Side-chain substitutions in a minibinder against heme oxygenase

The target is the biliverdin-producing heme oxygenase of Sphingomonas daechungensis.

Target sequence: MEAPAIERAFVSAFHHQAGHDRVDALFSAFDLSDDRSYADFLAAQAAAFLPIEEALEKAGAARLLQDWPQRRRSDALRADLAALSRPLPTRARAPDYADEASIWGGLYVLEGSRLGGAVLRKDVGEHLPKSFLSPSPKGSWAAFVAELERNLYGSVVLHRAGVSALNTFACFENL

Starting binder sequence: DDDDLTREEVIARKRRFRSIAARFRQAVADGDEEAVERLVRELFRVGAPNDGDVLRAIAEEEERQ

Predicted starting complex, target first:
């Protein structure tokens, strides 16, 4: 699999066999090497990311993660959009994060989205703002997973966290 | 470790995440509590894909024939 497969998967999905065409459907529809497409990608991300991170913070993310201030990316995303002369998009509705299990599920989505950021960043024009895609500190994902696993135990808690993660991810899918 | 993933690793992770998520949704629909727990643990170890998957739902919808 390589960079060309990130391009226009949704068009090929109309004309394919199930197994072979699934591979094409796993790639991003945005071509980040195209400046306009990159700006559209950031705007789409902001529509979900900004309200979700805000909801997680209000629900208590800082109590669960000691390094929460270093993990926040909303300011970087706003700055990148401003530098691209893009308005903030219409906000998607964030899930309710009513308990610690659901907060962990939401945090999982935001932290997991950092993985592969270096791959995405390489496609973006050198002159464009890309603070939102800045590399994570080494080991930050492994540390996050260790903390998440330490705090989630029992079938009810795991179920709630899993549902929250998929609901949070769905906010990005519906953009 | 978890520094930078290669492009191939990013793609493989997206594929695994989608497979696990689909099986989790089915296990919930089936009321299979053991599968739900197992699949949630698998899901959390994979990591959610990058934010670029906004159009994936179109391909999944066409696949469900």
């Amino acid at each position: 699999m390589e960079a060309p497969a990130i391009e226009r998967a949704f068009v090929s999905a109309f004309h394919h066999q199930a197994g072979h065409d699934r591979v094409d459907a796993l790639f991003s529809a945005f071509d980040l090497s195209d400046d306009r497409s990159y700006a559209d990608f950031l705007a789409a991300q902001a529509a979900a990311f900004l309200p979700i991170e805000e909801a997680l913070e209000k629900a208590g993310a800082a109590r669960l993660l000691q390094d929460w201030p270093q993990r926040r990316r909303s300011d970087a995303l706003r700055a990148d959009l401003a530098a691209l002369s893009r308005p903030l998009p219409t906000r998607a509705r964030a899930p309710d994060y009513a308990d610690e299990a659901s907060i962990w599920g939401g945090l999982y989505v935001l932290e997991g989205s950092r993985l592969g950021g270096a791959v995405l960043r390489k496609d973006v024009g050198e002159h464009l703002p890309k603070s939102f895609l800045s590399p994570s500190p080494k080991g930050s994902w492994a540390a996050f997973v260790a903390e998440l696993e330490r705090n989630l135990y029992g079938s009810v808690v795991l179920h709630r966290a899993g549902v929250s993660a998929l609901n949070t991810f769905a906010c990005f899918e519906n953009l | 470790d978890d520094d930078d993933l290669t492009r191939e690793e990013v793609i493989a992770r997206k594929r695994r995440f989608r497979s696990i998520a689909a099986r989790f949704r089915q296990a919930v629909a089936d009321g299979d509590e053991e599968a739900v727990e197992r699949l949630v643990r698998e899901l959390f170890r994979v990591g959610a894909p990058n934010d670029g998957d906004v159009l994936r739902a179109i391909a999944e919808e066409e696949e469900r024939q």

All structures and binding effects here are computed rather than measured, and they may be mistaken.

Problem. The first candidate has phenylalanine in place of Ile58, in the binder's third helix. The starting design has no reliable placement on the target, so the isoleucine has no known partner. Is this variant predicted to bind more strongly?

Solution. Yes, it appears to. The binder now docks, with Phe58 against the target's Leu26, perhaps because the ring offers a broader nonpolar surface. This candidate becomes the reference, the design on which later substitutions are made.

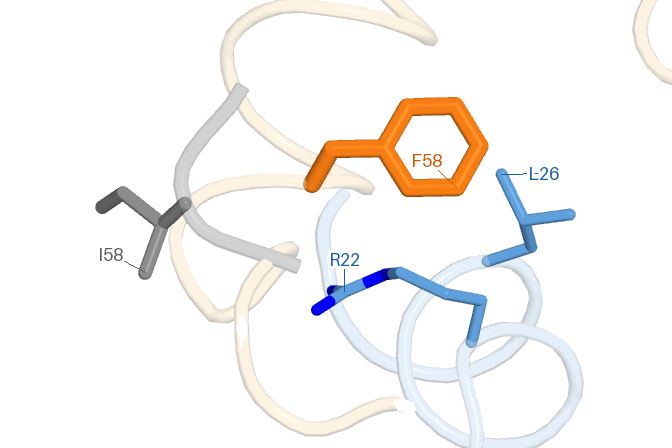
Phenylalanine (orange) in place of Ile58 (gray, overlaid on the new pose), with target residues Arg22 and Leu26 in blue. The close-ups each come from a single predicted structure, whose polar contacts are dashed; the description keeps to bonds found in a majority of the models.

Problem. In the binder's second helix, Val36 rests against the target's His159. Is complex formation predicted to be favoured or disfavoured by asparagine in place of Val36?

Solution. Disfavoured. The asparagine only grazes His159, and the binder shifts. A polar amide probably covers the histidine ring less well than valine's methyl groups do. The reference stands.

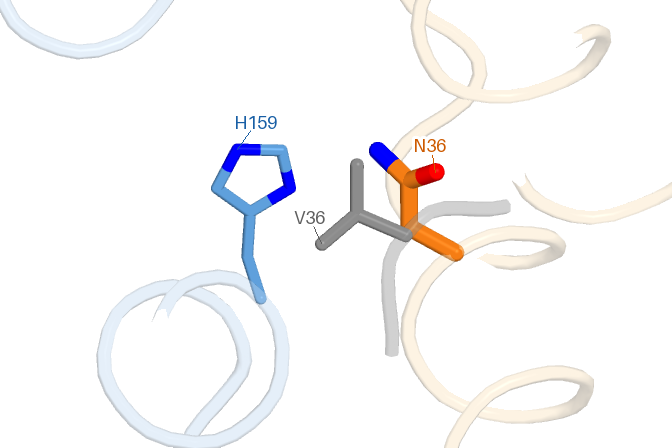
Asparagine in place of Val36, beside target His159.

Problem. The binder's loop residue Asn50 lightly brushes the target's Phe41, Gln45, Ser113 and Leu120. Could you say whether proline in place of Asn50 is expected to hurt the interaction?

Solution. Yes, it likely does. Pro50 makes only glancing contact with target Ser113, Leu115 and Leu120, and binder Arg13 leaves Leu115 as the pose moves. With its present neighbours, proline may restrict the loop without adding useful packing. We keep the reference.

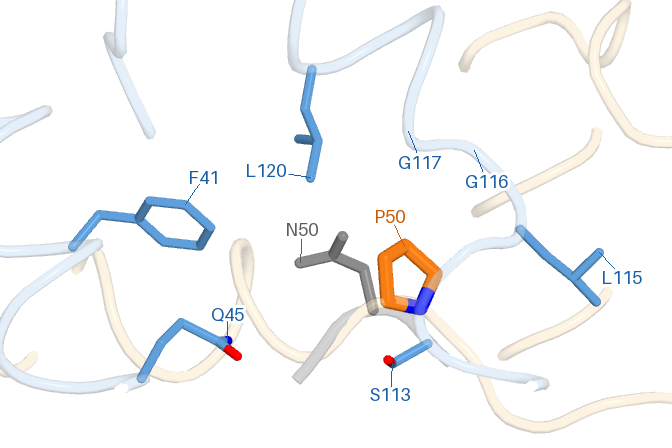
Proline in place of Asn50, near target Phe41, Gln45, Ser113, Leu115 and Leu120.

Problem. Arg41, in the binder's second helix, lies against the target's Leu158. Describe how a variant with lysine in place of Arg41 is predicted to bind, compared with the reference.

Solution. It binds more weakly in the model and is set aside. Lysine keeps the charge but hardly reaches Leu158, which suggests that arginine's length and flat end matter here as packing surface.

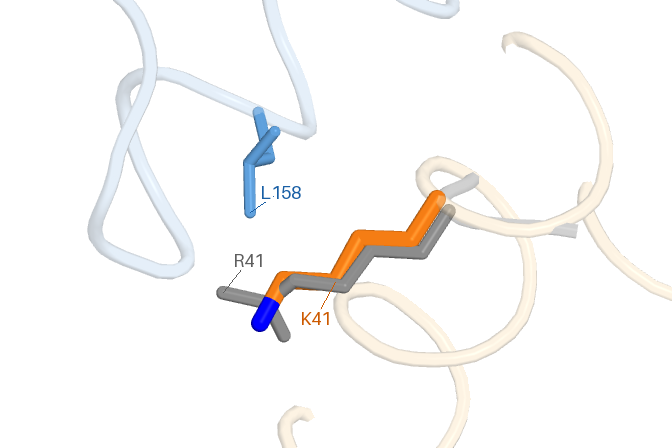
Lysine in place of Arg41, beside target Leu158.

Problem. This candidate has alanine in place of Asp51, a loop residue lying against target Phe172, and glutamate in place of Arg64, a third-helix residue with no lasting partner on the target. Classify the predicted effect on binding as increased, decreased or unchanged.

Solution. Decreased, and greatly. The model can no longer place the binder reliably, and the reference stays. Shortening side chain 51 may remove support from the loop, but this pair alone cannot tell us which substitution is responsible.

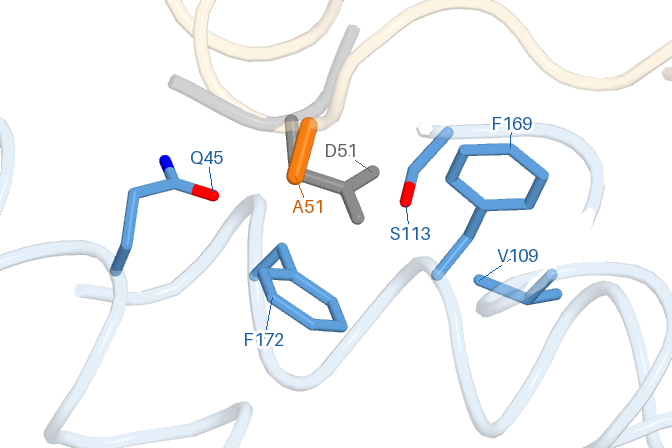
Alanine in place of Asp51, near target Gln45, Val109, Ser113, Phe169 and Phe172.

Problem. Glu62, late in the binder's third helix, just skims the target's Arg22. With serine in place of Glu62, is the binder predicted to hold the target more strongly?

Solution. No, it appears to bind more weakly, so the substitution is dropped. Ser62 has no persistent partner, and the pose shifts. Lost attraction to the arginine or a less stable helix could contribute, though so faint a contact explains little.

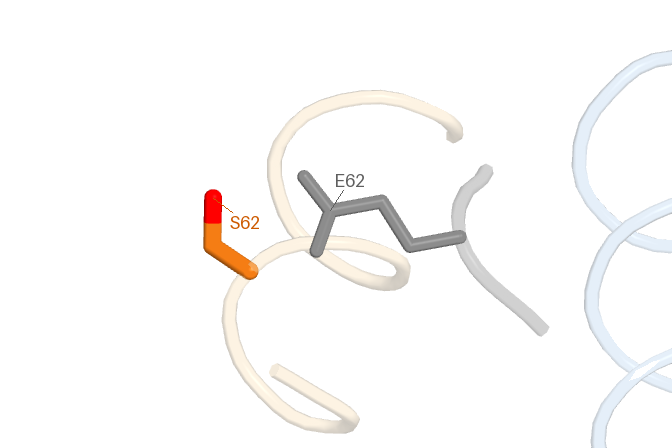
Serine in place of Glu62, with the old binder overlaid on the new pose and no target residue close enough to draw.

Problem. Take alanine in place of Ile11 and valine in place of Phe44. Ile11, in the first helix, makes no regular contact with the target, while Phe44, in the second, nestles among target Tyr108, Leu148, Leu152 and Ala161. Is complex formation predicted to be favoured or disfavoured?

Solution. Strongly disfavoured. No dependable docking remains, and neither change is kept. Valine would leave much of that hydrophobic pocket empty, although the change at position 11 may also contribute.

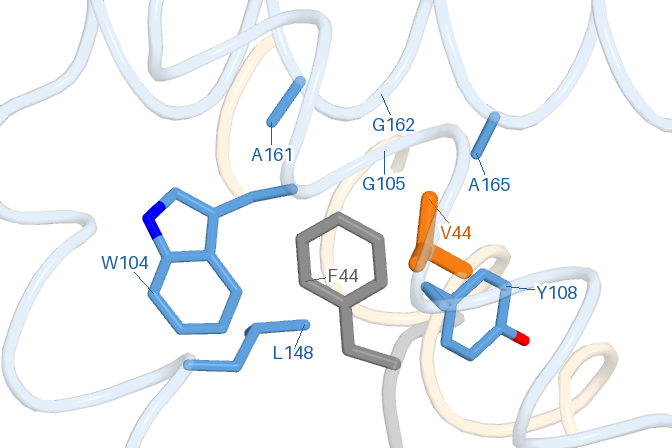
Valine in place of Phe44, overlaid on the reference pose near target Tyr108, Leu148 and Ala161.

Problem. Now consider methionine in place of Phe44 alone, in the same pocket of target Tyr108, Leu148, Leu152 and Ala161. Could you tell me whether this is expected to hurt the interaction?

Solution. Yes, it likely hurts a great deal. The binder's placement becomes uncertain, and we stay with the reference. Methionine is hydrophobic and fairly large, so the pocket seems to need the shape and rigidity of a ring as well.

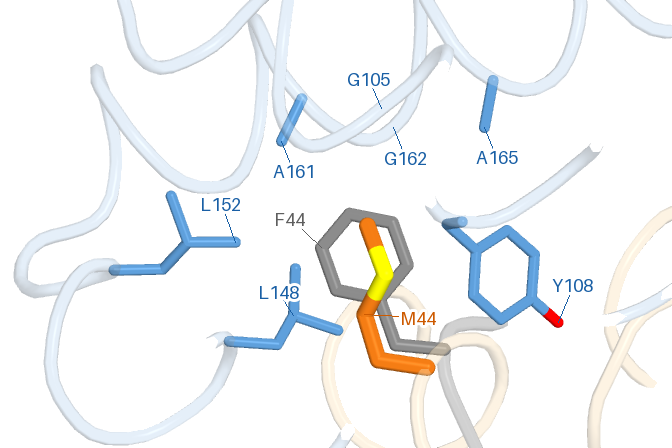
Methionine in place of Phe44, among target Tyr108, Leu148, Leu152 and Ala161.

Problem. The next candidate has proline in place of Phe44, the ring that meets target Tyr108 and its neighbours. Describe its predicted binding relative to the reference.

Solution. It binds far more weakly in the model, finds no settled position and is discarded. Like valine and methionine, proline lacks the aromatic ring, and it probably disrupts the second helix too, having no backbone amide hydrogen to donate.

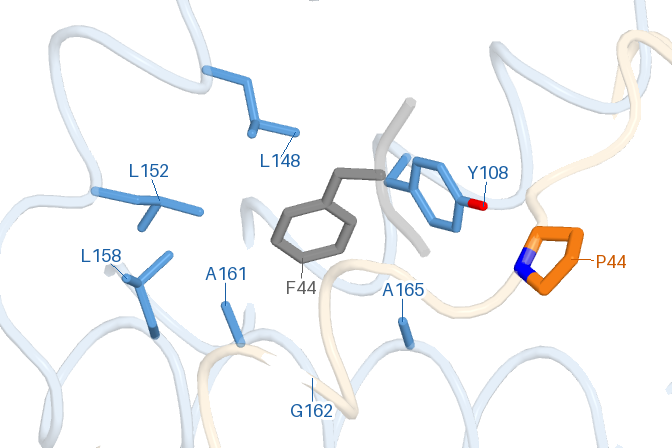
Proline in place of Phe44, overlaid on the reference pose near target Tyr108, Leu148, Leu152 and Ala161.

Problem. Val40, in the binder's second helix, presses on the target's Leu158 and Gly162. Classify the predicted effect of alanine in place of Val40 as increased, decreased or unchanged binding.

Solution. Increased, and this candidate becomes the reference. Ala40 retains Leu158 and gives up Gly162. As the pose adjusts, binder Phe44 also reaches Leu158, and binder Asp2 and Val10 meet target Leu115 and Gly116, though some contacts around the binder's loop are lost. The smaller side chain plausibly lets the helices fit together more snugly.

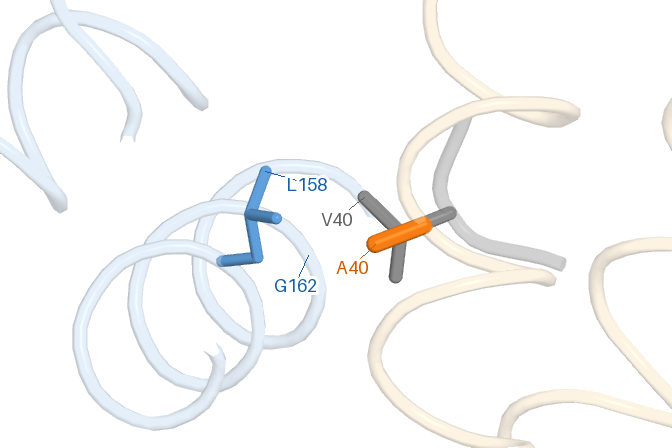
Alanine in place of Val40, beside target Leu158 and Gly162.

Problem. Arg13, in the binder's first helix, leans on the target's Leu115. Is a variant with glutamate in place of Arg13 predicted to bind more strongly?

Solution. No, it appears to bind much more weakly, with no trustworthy docking, and is not kept. Glutamate offers less nonpolar surface to the leucine, and the reversed charge may also unsettle an already acidic end of the binder.

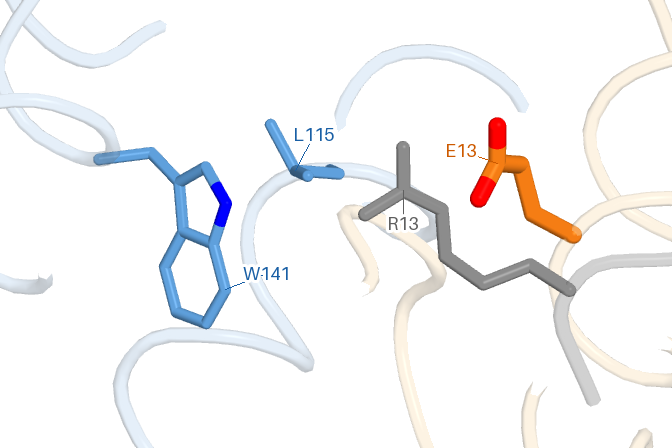
Glutamate in place of Arg13, near target Leu115 and Trp141.

Problem. Here we have arginine in place of Phe17 and isoleucine in place of Val54. From the first helix, Phe17 contacts target Tyr108, Leu166 and Phe169; from the third, Val54 contacts target Ala44 and Leu175. Is complex formation predicted to be favoured or disfavoured?

Solution. Heavily disfavoured. The complex loses its defined arrangement, and the reference stands. Burying a charge among nonpolar side chains is the likelier cause, but crowding by isoleucine cannot be excluded.

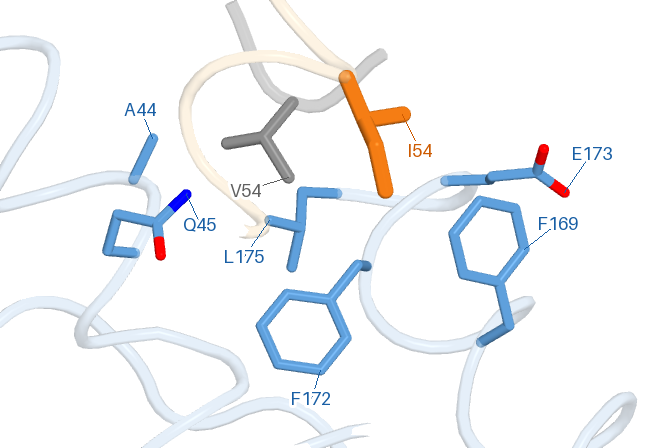
Isoleucine in place of Val54, overlaid on the reference pose near target Ala44, Phe172 and Leu175.

Problem. Leu43, in the binder's second helix, touches the target's Tyr108 and hydrogen-bonds to it through the backbone. Would you expect methionine in place of Leu43 to hurt the interaction?

Solution. No, the predicted interaction stays about the same, and leucine is retained. Met43 lies against target Gly162 instead but preserves the hydrogen bond to Tyr108. A backbone bond needs no particular side chain, which may explain the tolerance.

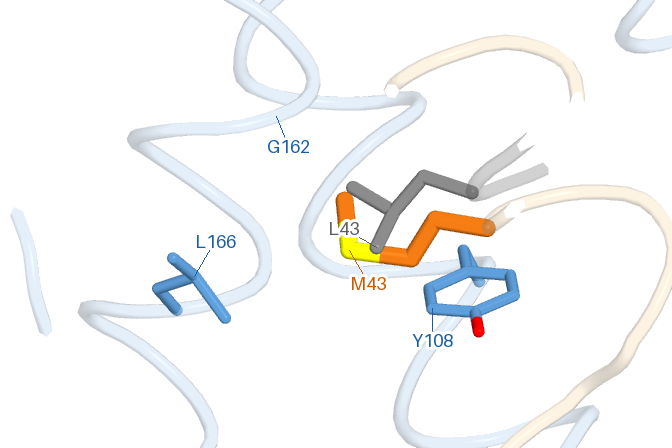
Methionine in place of Leu43, near target Tyr108, Gly162 and Leu166.

Problem. This candidate has leucine in place of Phe24 and valine in place of Leu55. Phe24, in the first helix, covers target His159, Gly162, Val163 and Leu166, while Leu55, in the third, meets target Phe30. Describe its predicted binding relative to the reference.

Solution. It binds much more weakly in the model, and both changes are dropped. Leu24 keeps only Gly162 and Leu166, and Val55 moves to target Phe27. Binder Ala21 and Val28 also lose hold of target Leu166 and His159. Thinner packing along the first helix is a plausible cause, but the two effects cannot be separated.

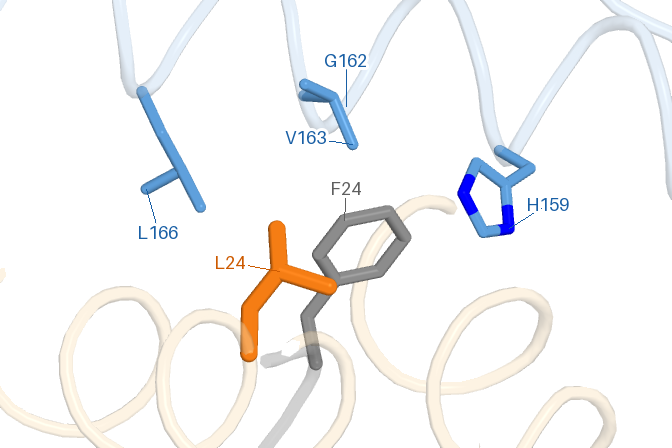
Leucine in place of Phe24, facing target His159, Gly162, Val163 and Leu166.

Problem. Consider lysine in place of Ile11, in the first helix, with alanine in place of Glu63, in the third. Neither original residue stays in touch with the target. Classify the predicted effect on binding as increased, decreased or unchanged.

Solution. Decreased, so the reference remains. Neither new residue engages the target, though the pose moves and binder Val10 parts from target Gly116. The contacts do not explain the result well; the binder's own fold may be affected.

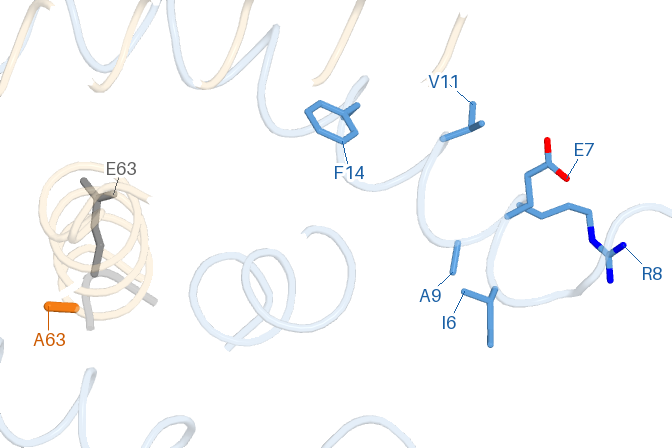
Alanine in place of Glu63, with target Ile6, Glu7, Arg8 and Val11 drawn.

Problem. In the binder's loop, take proline in place of Asn50 and tyrosine in place of Asp51. In the present reference, Asn50 sits against target Ser113 and Asp51 only brushes target Leu120. Is this variant predicted to bind more strongly?

Solution. Yes, it appears to, and it becomes the reference. Pro50 tucks against target Val109, Ser113, Phe169 and Phe172. Tyr51 lies against target Phe41, Ser113 and Leu120 and hydrogen-bonds to the backbone of Ser113 and Leu115. Elsewhere, binder Asp3 forms a salt bridge with target Arg121, while binder Arg13 releases Leu115. Proline alone fared worse earlier, so it may help only beside tyrosine or in the pose that came with Ala40. Tyrosine is never tested alone, so the credit belongs to the pair.

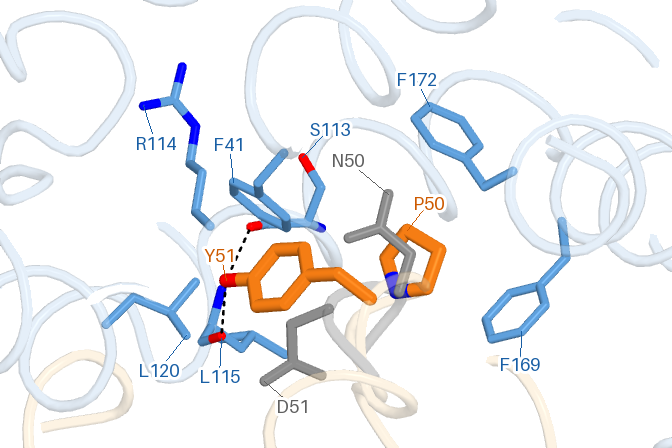
Proline in place of Asn50 and tyrosine in place of Asp51, among target Phe41, Ser113, Leu115, Leu120, Phe169 and Phe172.

Problem. Arg64, near the binder's C-terminus, still has no regular partner on the target. Is complex formation predicted to be favoured or disfavoured by glutamate in place of Arg64 alone?

Solution. Neither; it is essentially unaffected, and the reference stays. Glu64 is equally unengaged, though binder Asp3 trades its salt bridge with target Arg121 for contact with Ser136. This points to alanine at position 51 as the trouble in the earlier pair, although the reference has changed since then.

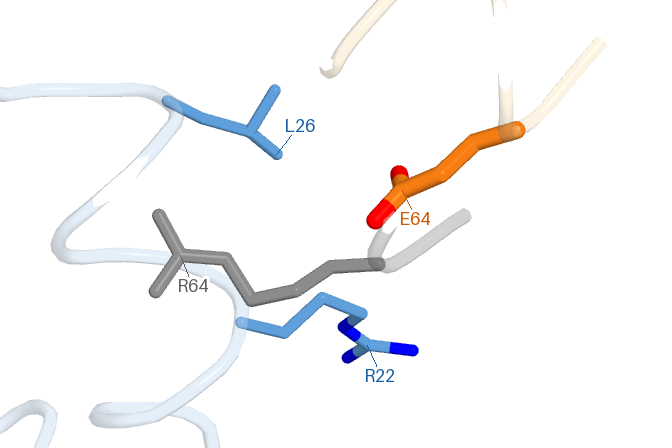
Glutamate in place of Arg64, with the old binder overlaid on the new pose and target Arg22 and Leu26 drawn.

Problem. Ala57, in the binder's third helix, grazes the target's Phe27 and Ser28. Could you say whether valine in place of Ala57 is expected to hurt the interaction?

Solution. No, it probably stays about the same, and alanine is retained. Val57 makes no lasting contact, and binder Tyr51 loses its hydrogen bond to the backbone of target Leu115 at no evident cost. Position 57 seems to lie at the rim of the interface.

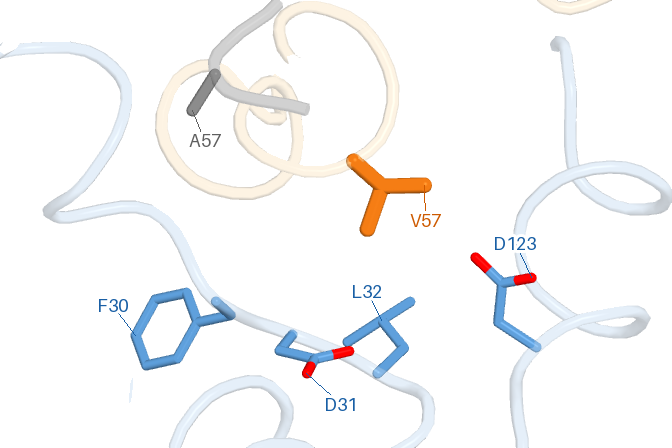
Valine in place of Ala57, with the old binder overlaid on the new pose and target Phe30, Asp31, Leu32 and Asp123 drawn.

The best design overall carries Ala40, Pro50, Tyr51 and Phe58. It has a confidently modelled interface and is predicted to bind far better than the starting design.

Final binder sequence: DDDDLTREEVIARKRRFRSIAARFRQAVADGDEEAVERLARELFRVGAPPYGDVLRAFAEEEERQ

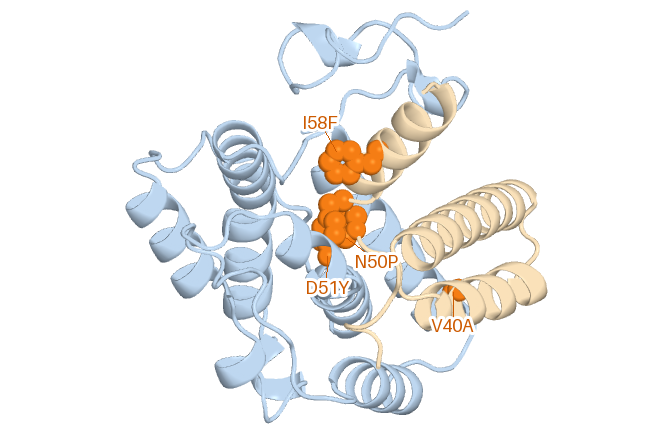
The final complex, with the target in pale blue, the binder in pale orange and the side chains that differ from the start as orange spheres.

What does this target want from a binder? The predictions favour aromatic rings on its hydrophobic surfaces. The clearest case is binder Phe44, in the pocket lined by target Tyr108, Leu148, Leu152 and Ala161. Binder Phe17 and Phe24, on either side of target Leu166, also look important, though each is changed only as part of a pair. Binder Phe58 ends up against target Phe30 and Asp31.

Along target Leu158 and His159, the predictions favour a small alanine at binder position 40, a nonpolar valine at 36 and a long arginine at 41. In the loop they favour Pro50 and Tyr51 together, combining packing with hydrogen bonds to the target's backbone. Salt bridges from binder Asp3, Arg7 and Arg45 to target Arg121, Asp123 and Glu149 complete the modelled interface, though the first seems dispensable.

The predictions argue against removing the aromatic anchors, putting polar or charged groups on nonpolar patches, reversing the charge at binder position 13 or shortening Glu62. Binder positions 43, 57 and 64 tolerate the substitutions tried, without predicted gain.